Q: The target is a cupin type-1 domain-containing protein from Dikarya: MVETYNIGSRSECERLVKSWGFKHVFTWADGSNAYYPPHTHGGLTTHLIRRGTMTIAYPDDNAKSTSRDIKETFGVGARVDVPAGKRHEVWIGDEGCEYVIGE

The starting binder is a nanobody, numbered sequentially rather than by an antibody scheme: AVQLQASGGGFVQPGGSLRLSCAASGFLISNYLIGWFRQAPGKEREFVSAIIVFHDRTYYADSVKGRFTISRDNSKNTVYLQMNSLRAEDTATYYCAATQENEVRRQEKYDYWGQGTQVTVSS

The two are predicted to dock like this:
């Protein structure tokens, strides 16, 4: 999903993510260059980026490629959805990343 | 009212095991980084282990790797520290703490702190 949202206050962003239908909504901050190796979640998760950048890869999709890993980088205002059970790998940018998580 | 309750400390012989519990109230552990720190008499408080619950991502101090295991039970809103192969140098007051910021080892970044539970490994 490549839509970009206008980013207001933390509570406004949390209300927006709740309006999308997510039951558990909270804001998280990662420091510079934080890394999450491949993992999964039980349900659909969303990430609304409020500050910084996040790069994500889907190792199982890349395993169908004959060449190399494909990564996509997202910045402020991006909504990043990860389907239930889909393995994903995450790199946080040099400036860190703050985002609202919906589950 | 946000609270963390650490429990499960006690006296144990070297080589023994204990399981510490950190029960949270006033917030869901699934939204937090929960860390364990310890302080022996006359020493600085030091990082032991932590878990970013929603990512199921765990961290350990070098001195406890392979001996301690951090885990969680979201239904009980509780984080556990299983301590195996205990040594005299593990004797300390153990504290659990919580934050929503990924600065795992930096104790000044943790917003909420539980009261400590004493672990004593007799020589």
């Amino acid at each position: 999903m490549v839509e970009t949202y206008n980013i207001g206050s933390r509570s406004e962003c949390e209300r927006l993510v709740k309006s999308w239908g997510f039951k558990h909504v909270f804001t998280w901050a990662d420091g510079s260059n934080a890394y999450y190796p491949p993992h999964t979640h039980g349900g659909l998760t969303t990430h609304l980026i409020r500050r910084g950048t996040m790069t994500i890869a889907y190792p199982d999709d890349n395993a169908k490629s004959t060449s190399r890993d494909i990564k996509e980088t997202f910045g402020v205002g991006a909504r990043v959805d990860v389907p239930a059970g889909k393995r994903h790998e995450v790199w946080i940018g040099d400036e860190g990343c703050e985002y609202v998580i919906g589950e | 009212a946000v609270q963390l309750q650490a429990s499960g400390g006690g006296f144990v012989q070297p080589g023994g095991s204990l399981r510490l519990s950190c029960a949270a109230s006033g917030f869901l552990i699934s939204n937090y980084l929960i860390g364990w720190f310890r302080q022996a008499p006359g020493k600085e408080r030091e990082f032991v282990s932590a878990i970013i619950v929603f990512h199921d991502r765990t961290y350990y101090a070098d001195s406890v790797k392979g001996r301690f295991t951090i885990s969680r039970d979201n239904s009980k809103n509780t984080v556990y520290l299983q301590m195996n192969s205990l040594r005299a140098e593990d004797t300390a007051t153990y504290y659990c703490a919580a934050t929503q910021e990924n600065e795992v080892r930096r104790q000044e970044k943790y917003d909420y702190w539980g009261q400590g539970t004493q672990v004593t490994v007799s020589s």

Where do they meet?

A: Mostly along target strands carrying F26, W28, A29 and Y36. The binder's CDR1 reaches target F26, CDR2 lies against the aromatic side chains, and CDR3 pairs its backbone with that of target A29. All structures and binding effects here are computed rather than measured, and may be mistaken.

Q: Binder Y32, in CDR1, grazes target W28. Should I expect Y32F to leave binding intact, or change it?

A: Expect it to stay intact. Phenylalanine grazes the same tryptophan, so the hydroxyl seems dispensable. Binder F54 also gains contact with target T45. The starting design remains the template, meaning the best design so far.

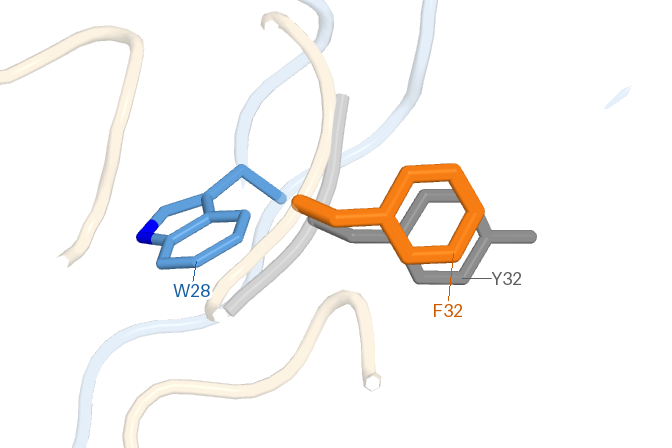
Binder Y32F beside target W28, with the old side chain gray, the new one orange and target residues blue. In every panel, a dashed line is a polar contact in that particular model; the description keeps to bonds found in a majority of the models.

Q: Binder I52, in CDR2, rests on target W28. Is the I52R mutant better, worse or equivalent?

A: Far worse, by prediction, with no reliable bound arrangement. A long, charged side chain probably suits this hydrophobic contact poorly.

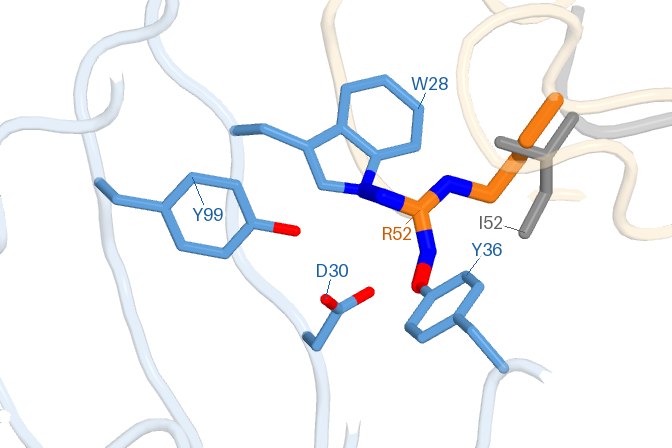
Binder I52R with target W28, D30, Y36 and Y99.

Q: At that same contact, is binding worse or better with I52L?

A: Predicted to be worse, so I52 stays. The mutant cannot be placed with confidence. Leucine is also hydrophobic, which suggests that isoleucine's shape, branched near the backbone, matters too.

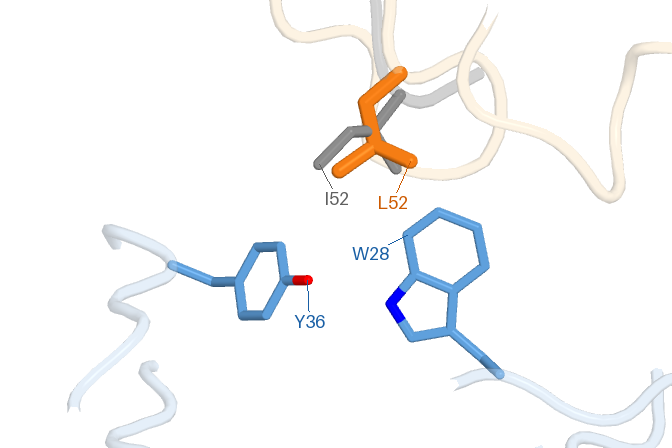
Binder I52L with target W28 and Y36.

Q: Binder L28, in CDR1, brushes target H24. Does the nanobody bind better with L28I?

A: No, predicted binding is about the same, and the template stands. Isoleucine makes no lasting contact, so that light touch probably contributes little.

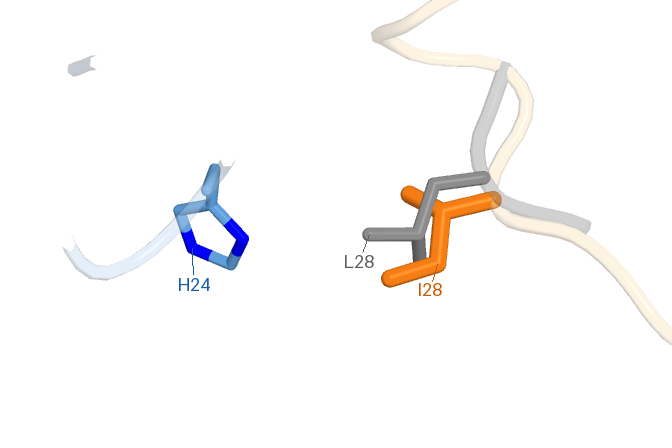
Binder L28I with target H24.

Q: Nearby, binder S30 just reaches target F26. Is S30Y tolerated without loss of affinity?

A: Yes, and predicted affinity even improves. Tyrosine lies against target H24, F26 and E103 and hydrogen-bonds to that glutamate, probably covering surface that serine is too short to use. Binder N31 gains a hydrogen bond to target H24, and binder R57 one to the backbone of target Y35, while binder H55 loses its bond to target H39. S30Y joins the template.

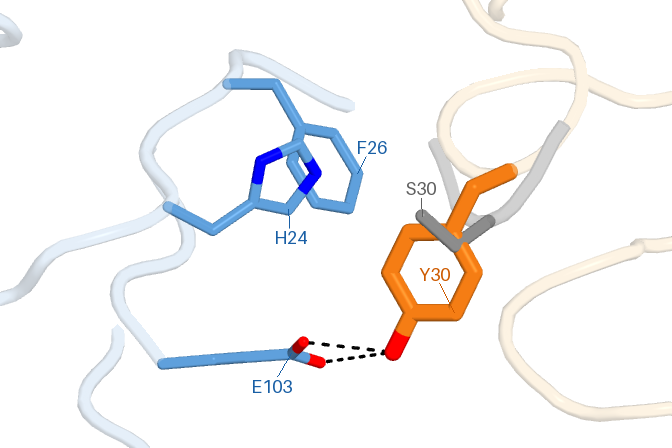
Binder S30Y with target H24, F26 and E103.

Q: Binder H55, in CDR2, sits against target Y36 and H39. Would H55L hurt the binder's grip?

A: No, it is predicted to improve it. Leucine keeps only the contact with target Y36. A nonpolar side chain may suit that ring better than a histidine that now lacks its hydrogen bond. H55L is carried forward.

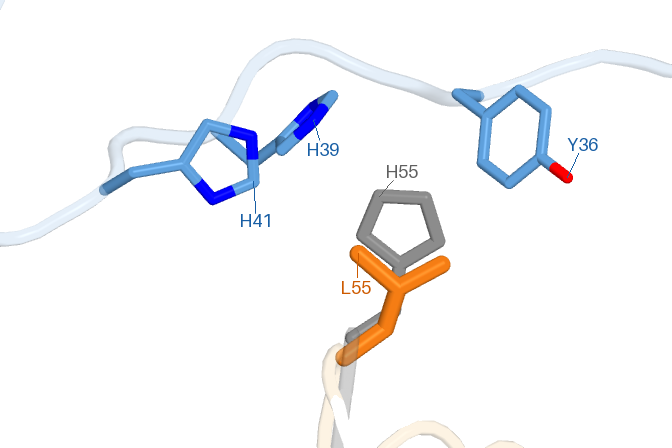
Binder H55L with target Y36, H39 and H41.

Q: Binder E101, in CDR3, touches target A29. Should I expect E101N to preserve binding, or change it?

A: Expect a change for the worse, so E101 stays. Asparagine still touches target A29, but neighboring binder N102 loses its contact with target W28 and its hydrogen bond to target Y36, gaining one to the backbone of target G31. The cost may come from this shift in the loop.

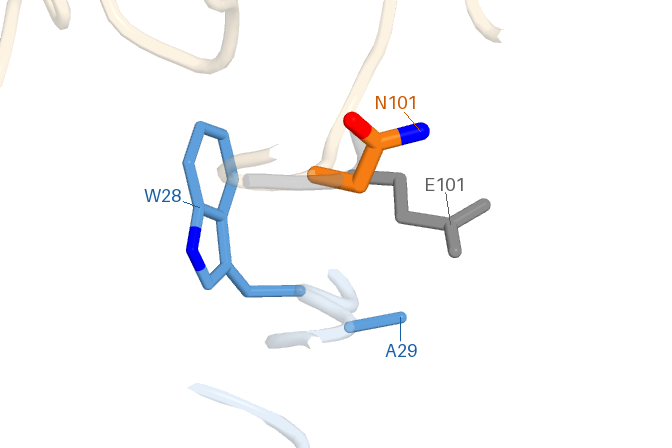
Binder E101N with target W28 and A29.

Q: Binder F54, in CDR2, nestles against target F26, W28 and I101. How does F54L rate: better, worse or equivalent?

A: A far worse binder, as modelled. Leucine only skims target F26 and E103. Binder Y30 comes off target F26 and binder Q100 off target W28, though binder R57 gains contact with target P37. Leucine apparently cannot fill this patch as a flat ring does, and F54 stays.

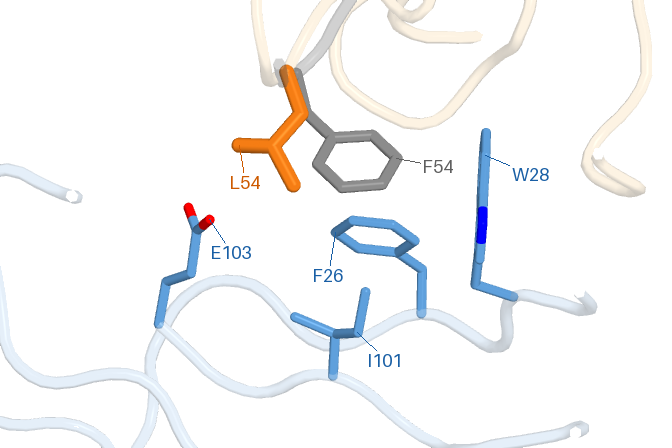
Binder F54L with target F26, W28, I101 and E103.

Q: Binder I52 and CDR3's N102 both touch target W28. N102 also contacts target D30 and hydrogen-bonds to target D30, Y36 and the A29 backbone. Is binding worse or better with I52M and N102V together?

A: Far worse in the prediction, and neither is kept. No dependable complex emerges. Methionine changes the shape and valine removes a polar group, but the loss cannot be assigned to either replacement alone.

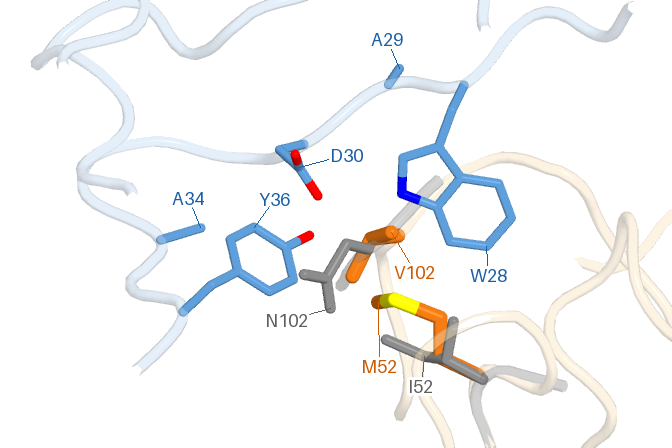
Binder I52M and N102V with target W28, A29, D30, A34 and Y36.

Q: Binder L55 leans on target Y36. Does the L55V mutant bind better?

A: No, about the same by prediction. Valine reaches the same ring, so a smaller nonpolar group seems sufficient. The template keeps leucine.

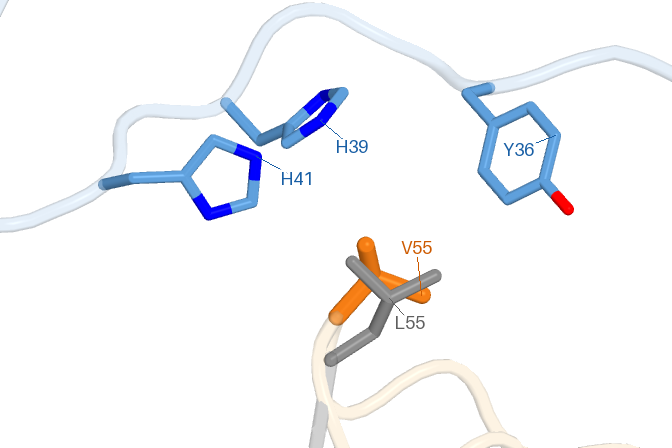
Binder L55V with target Y36, H39 and H41.

Q: Binder Q100, in CDR3, touches target W28 and hydrogen-bonds to target R10 and the A29 backbone. Is Q100Y tolerated without loss of affinity?

A: Yes, with predicted affinity essentially unchanged. Tyrosine keeps the backbone bond and lies along target T27, W28 and A29, perhaps offsetting the lost bond to target R10. Q100 stays.

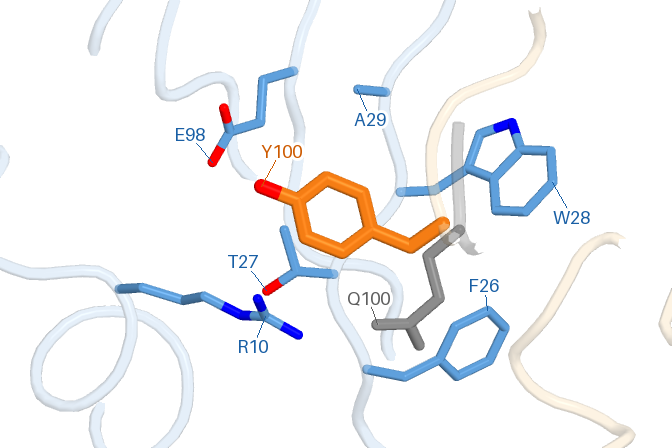
Binder Q100Y with target R10, F26, T27, W28, A29 and E98.

Q: Back to binder F54, on target F26, W28 and I101. Would F54H weaken the grip?

A: No, binding is expected to hold steady. Histidine loses target I101 but still rests on target F26 and W28, suggesting that a flat aromatic ring matters more than hydrophobicity alone. The template is unchanged.

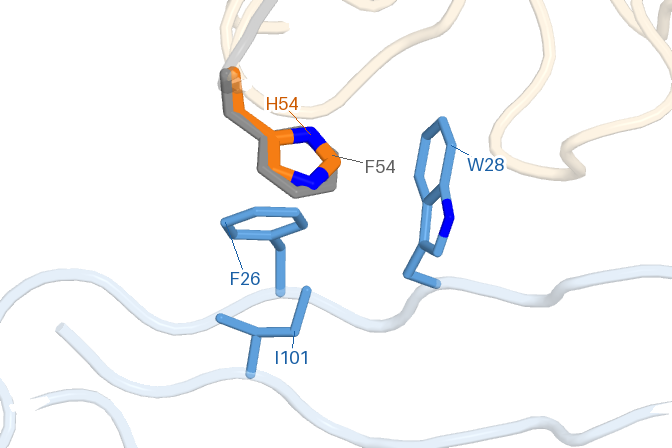
Binder F54H with target F26, W28 and I101.

Q: On that same patch, should I expect F54A to leave binding intact?

A: Expect a large change for the worse. Alanine holds no steady contact with the target, presumably leaving the ring's space empty. It is not kept.

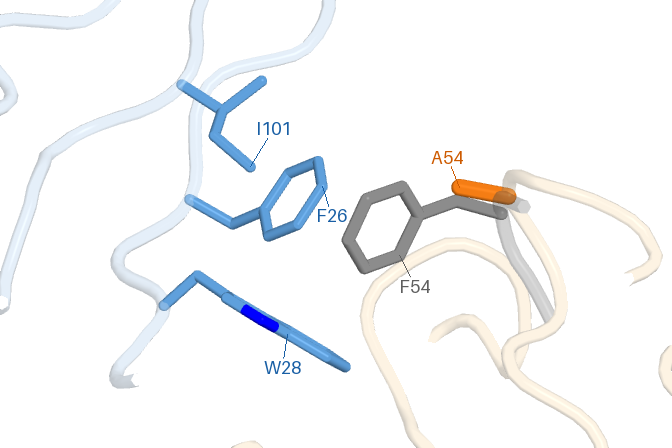
Binder F54A with target F26, W28 and I101.

Q: Binder N102 engages target W28, A29, D30 and Y36. Evaluate N102G: better binder, worse or equivalent?

A: Far worse, as computed, so N102 stays. There is no trustworthy bound structure to inspect, but glycine removes the side chain and may loosen the backbone that pairs with target A29.

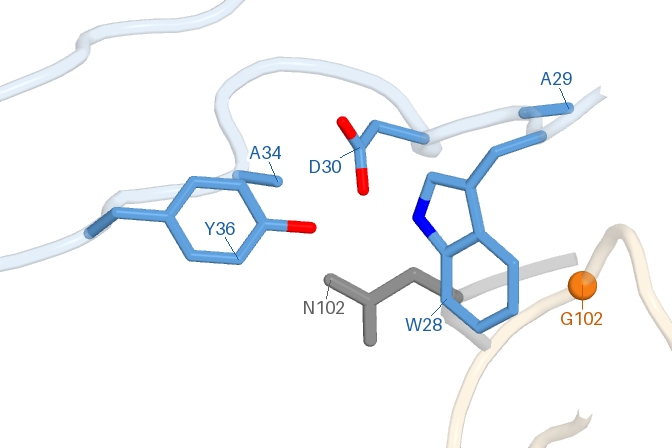
Binder N102G, laid onto the template's pose, with target W28, A29, D30, A34 and Y36.

Q: Binder N31, in CDR1, touches target F26 and hydrogen-bonds to target H24. Binder R57, in CDR2, bonds to the backbone of target Y35. Is binding worse or better with N31D plus R57I?

A: Predicted to be better, and both enter the template. Aspartate keeps the asparagine's contacts and adds packing against target H24. Isoleucine trades the backbone bond for contact with target Y36, while binder Y30 comes off target F26. A carboxylate may suit the histidine, and a nonpolar group the tyrosine, but neither replacement can be credited separately.

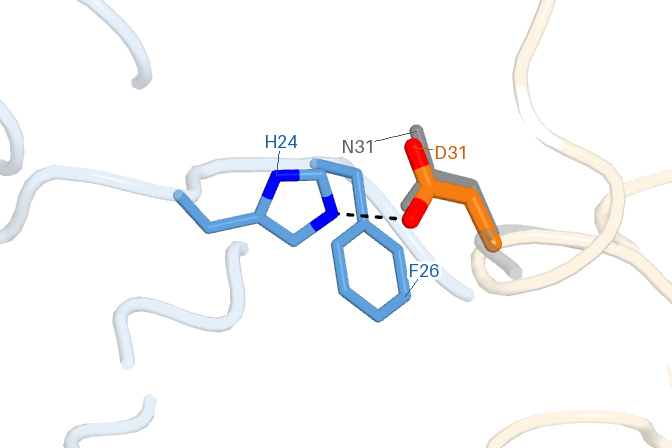
Binder N31D with target H24 and F26.

Q: Binder Y32 still grazes target W28. Does this template bind better with Y32F?

A: No, again about the same in the prediction. The contact remains marginal with or without the hydroxyl, and Y32 stays.

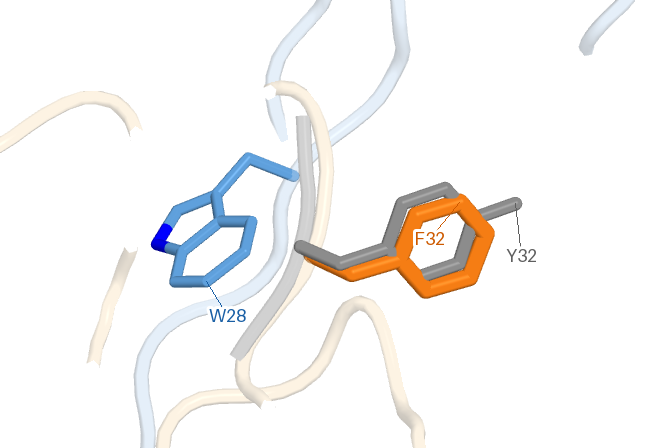
Binder Y32F with target W28.

Q: Binder N102 still meets target W28, A29, D30 and Y36. Is N102S tolerated without loss of affinity?

A: Yes, computed affinity holds, though the template keeps N102. Serine retains the contacts with target W28, A29 and D30, and hydrogen-bonds to the backbone of target G31 instead of to target Y36. Binder Y30 regains target F26 and binder E103 meets target G31, while binder E101 leaves target A29. A small polar side chain that bonds to target D30 seems enough.

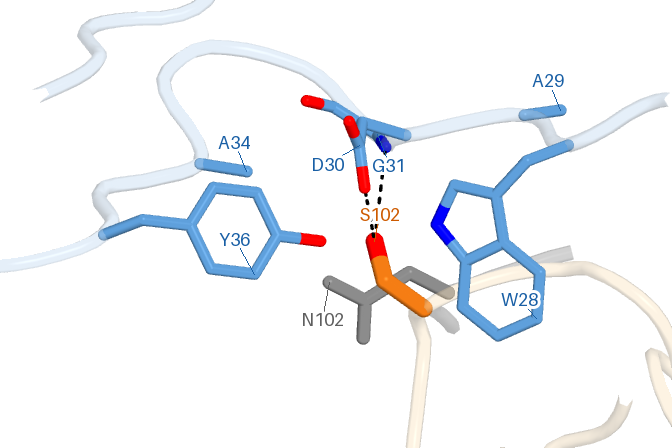
Binder N102S with target W28, A29, D30, G31, A34 and Y36.

Q: Which design ranks best overall?

A: The one carrying S30Y, N31D, H55L and R57I, which has a confidently modelled interface and is predicted to bind far better than the start: AVQLQASGGGFVQPGGSLRLSCAASGFLIYDYLIGWFRQAPGKEREFVSAIIVFLDITYYADSVKGRFTISRDNSKNTVYLQMNSLRAEDTATYYCAATQENEVRRQEKYDYWGQGTQVTVSS

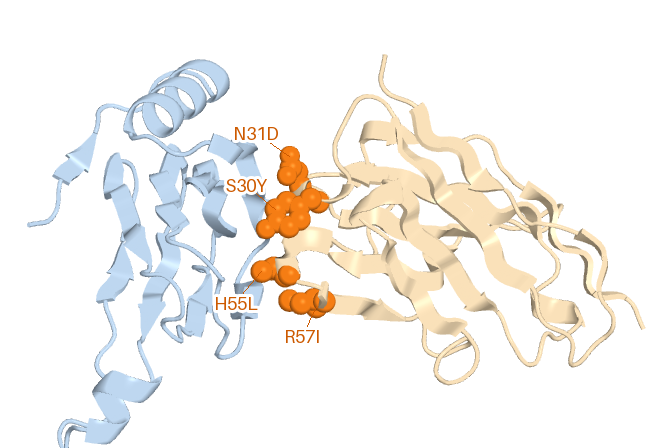
The final complex, with the target pale blue, the binder pale orange and side chains that differ from the start as orange spheres.

Q: What does this target want from a binder?

A: The predictions favor a close fit around target F26 and W28, with isoleucine at binder position 52 and a flat ring, phenylalanine or histidine, at 54. In CDR3 they favor backbone pairing with target A29, glutamate over asparagine at 101, and asparagine or serine at 102 to hydrogen-bond with target D30.

Around that core, they favor tyrosine at binder 30, reaching target H24 and E103, and leucine or valine at binder 55, against target Y36. Binder D31 and I57 are favored as a pair. Binder positions 28, 32 and 100 accept the replacements tried without predicted gain.

In the binder, the predictions argue against arginine or leucine at 52, leucine or alanine at 54, glycine at 102, and M52 combined with V102.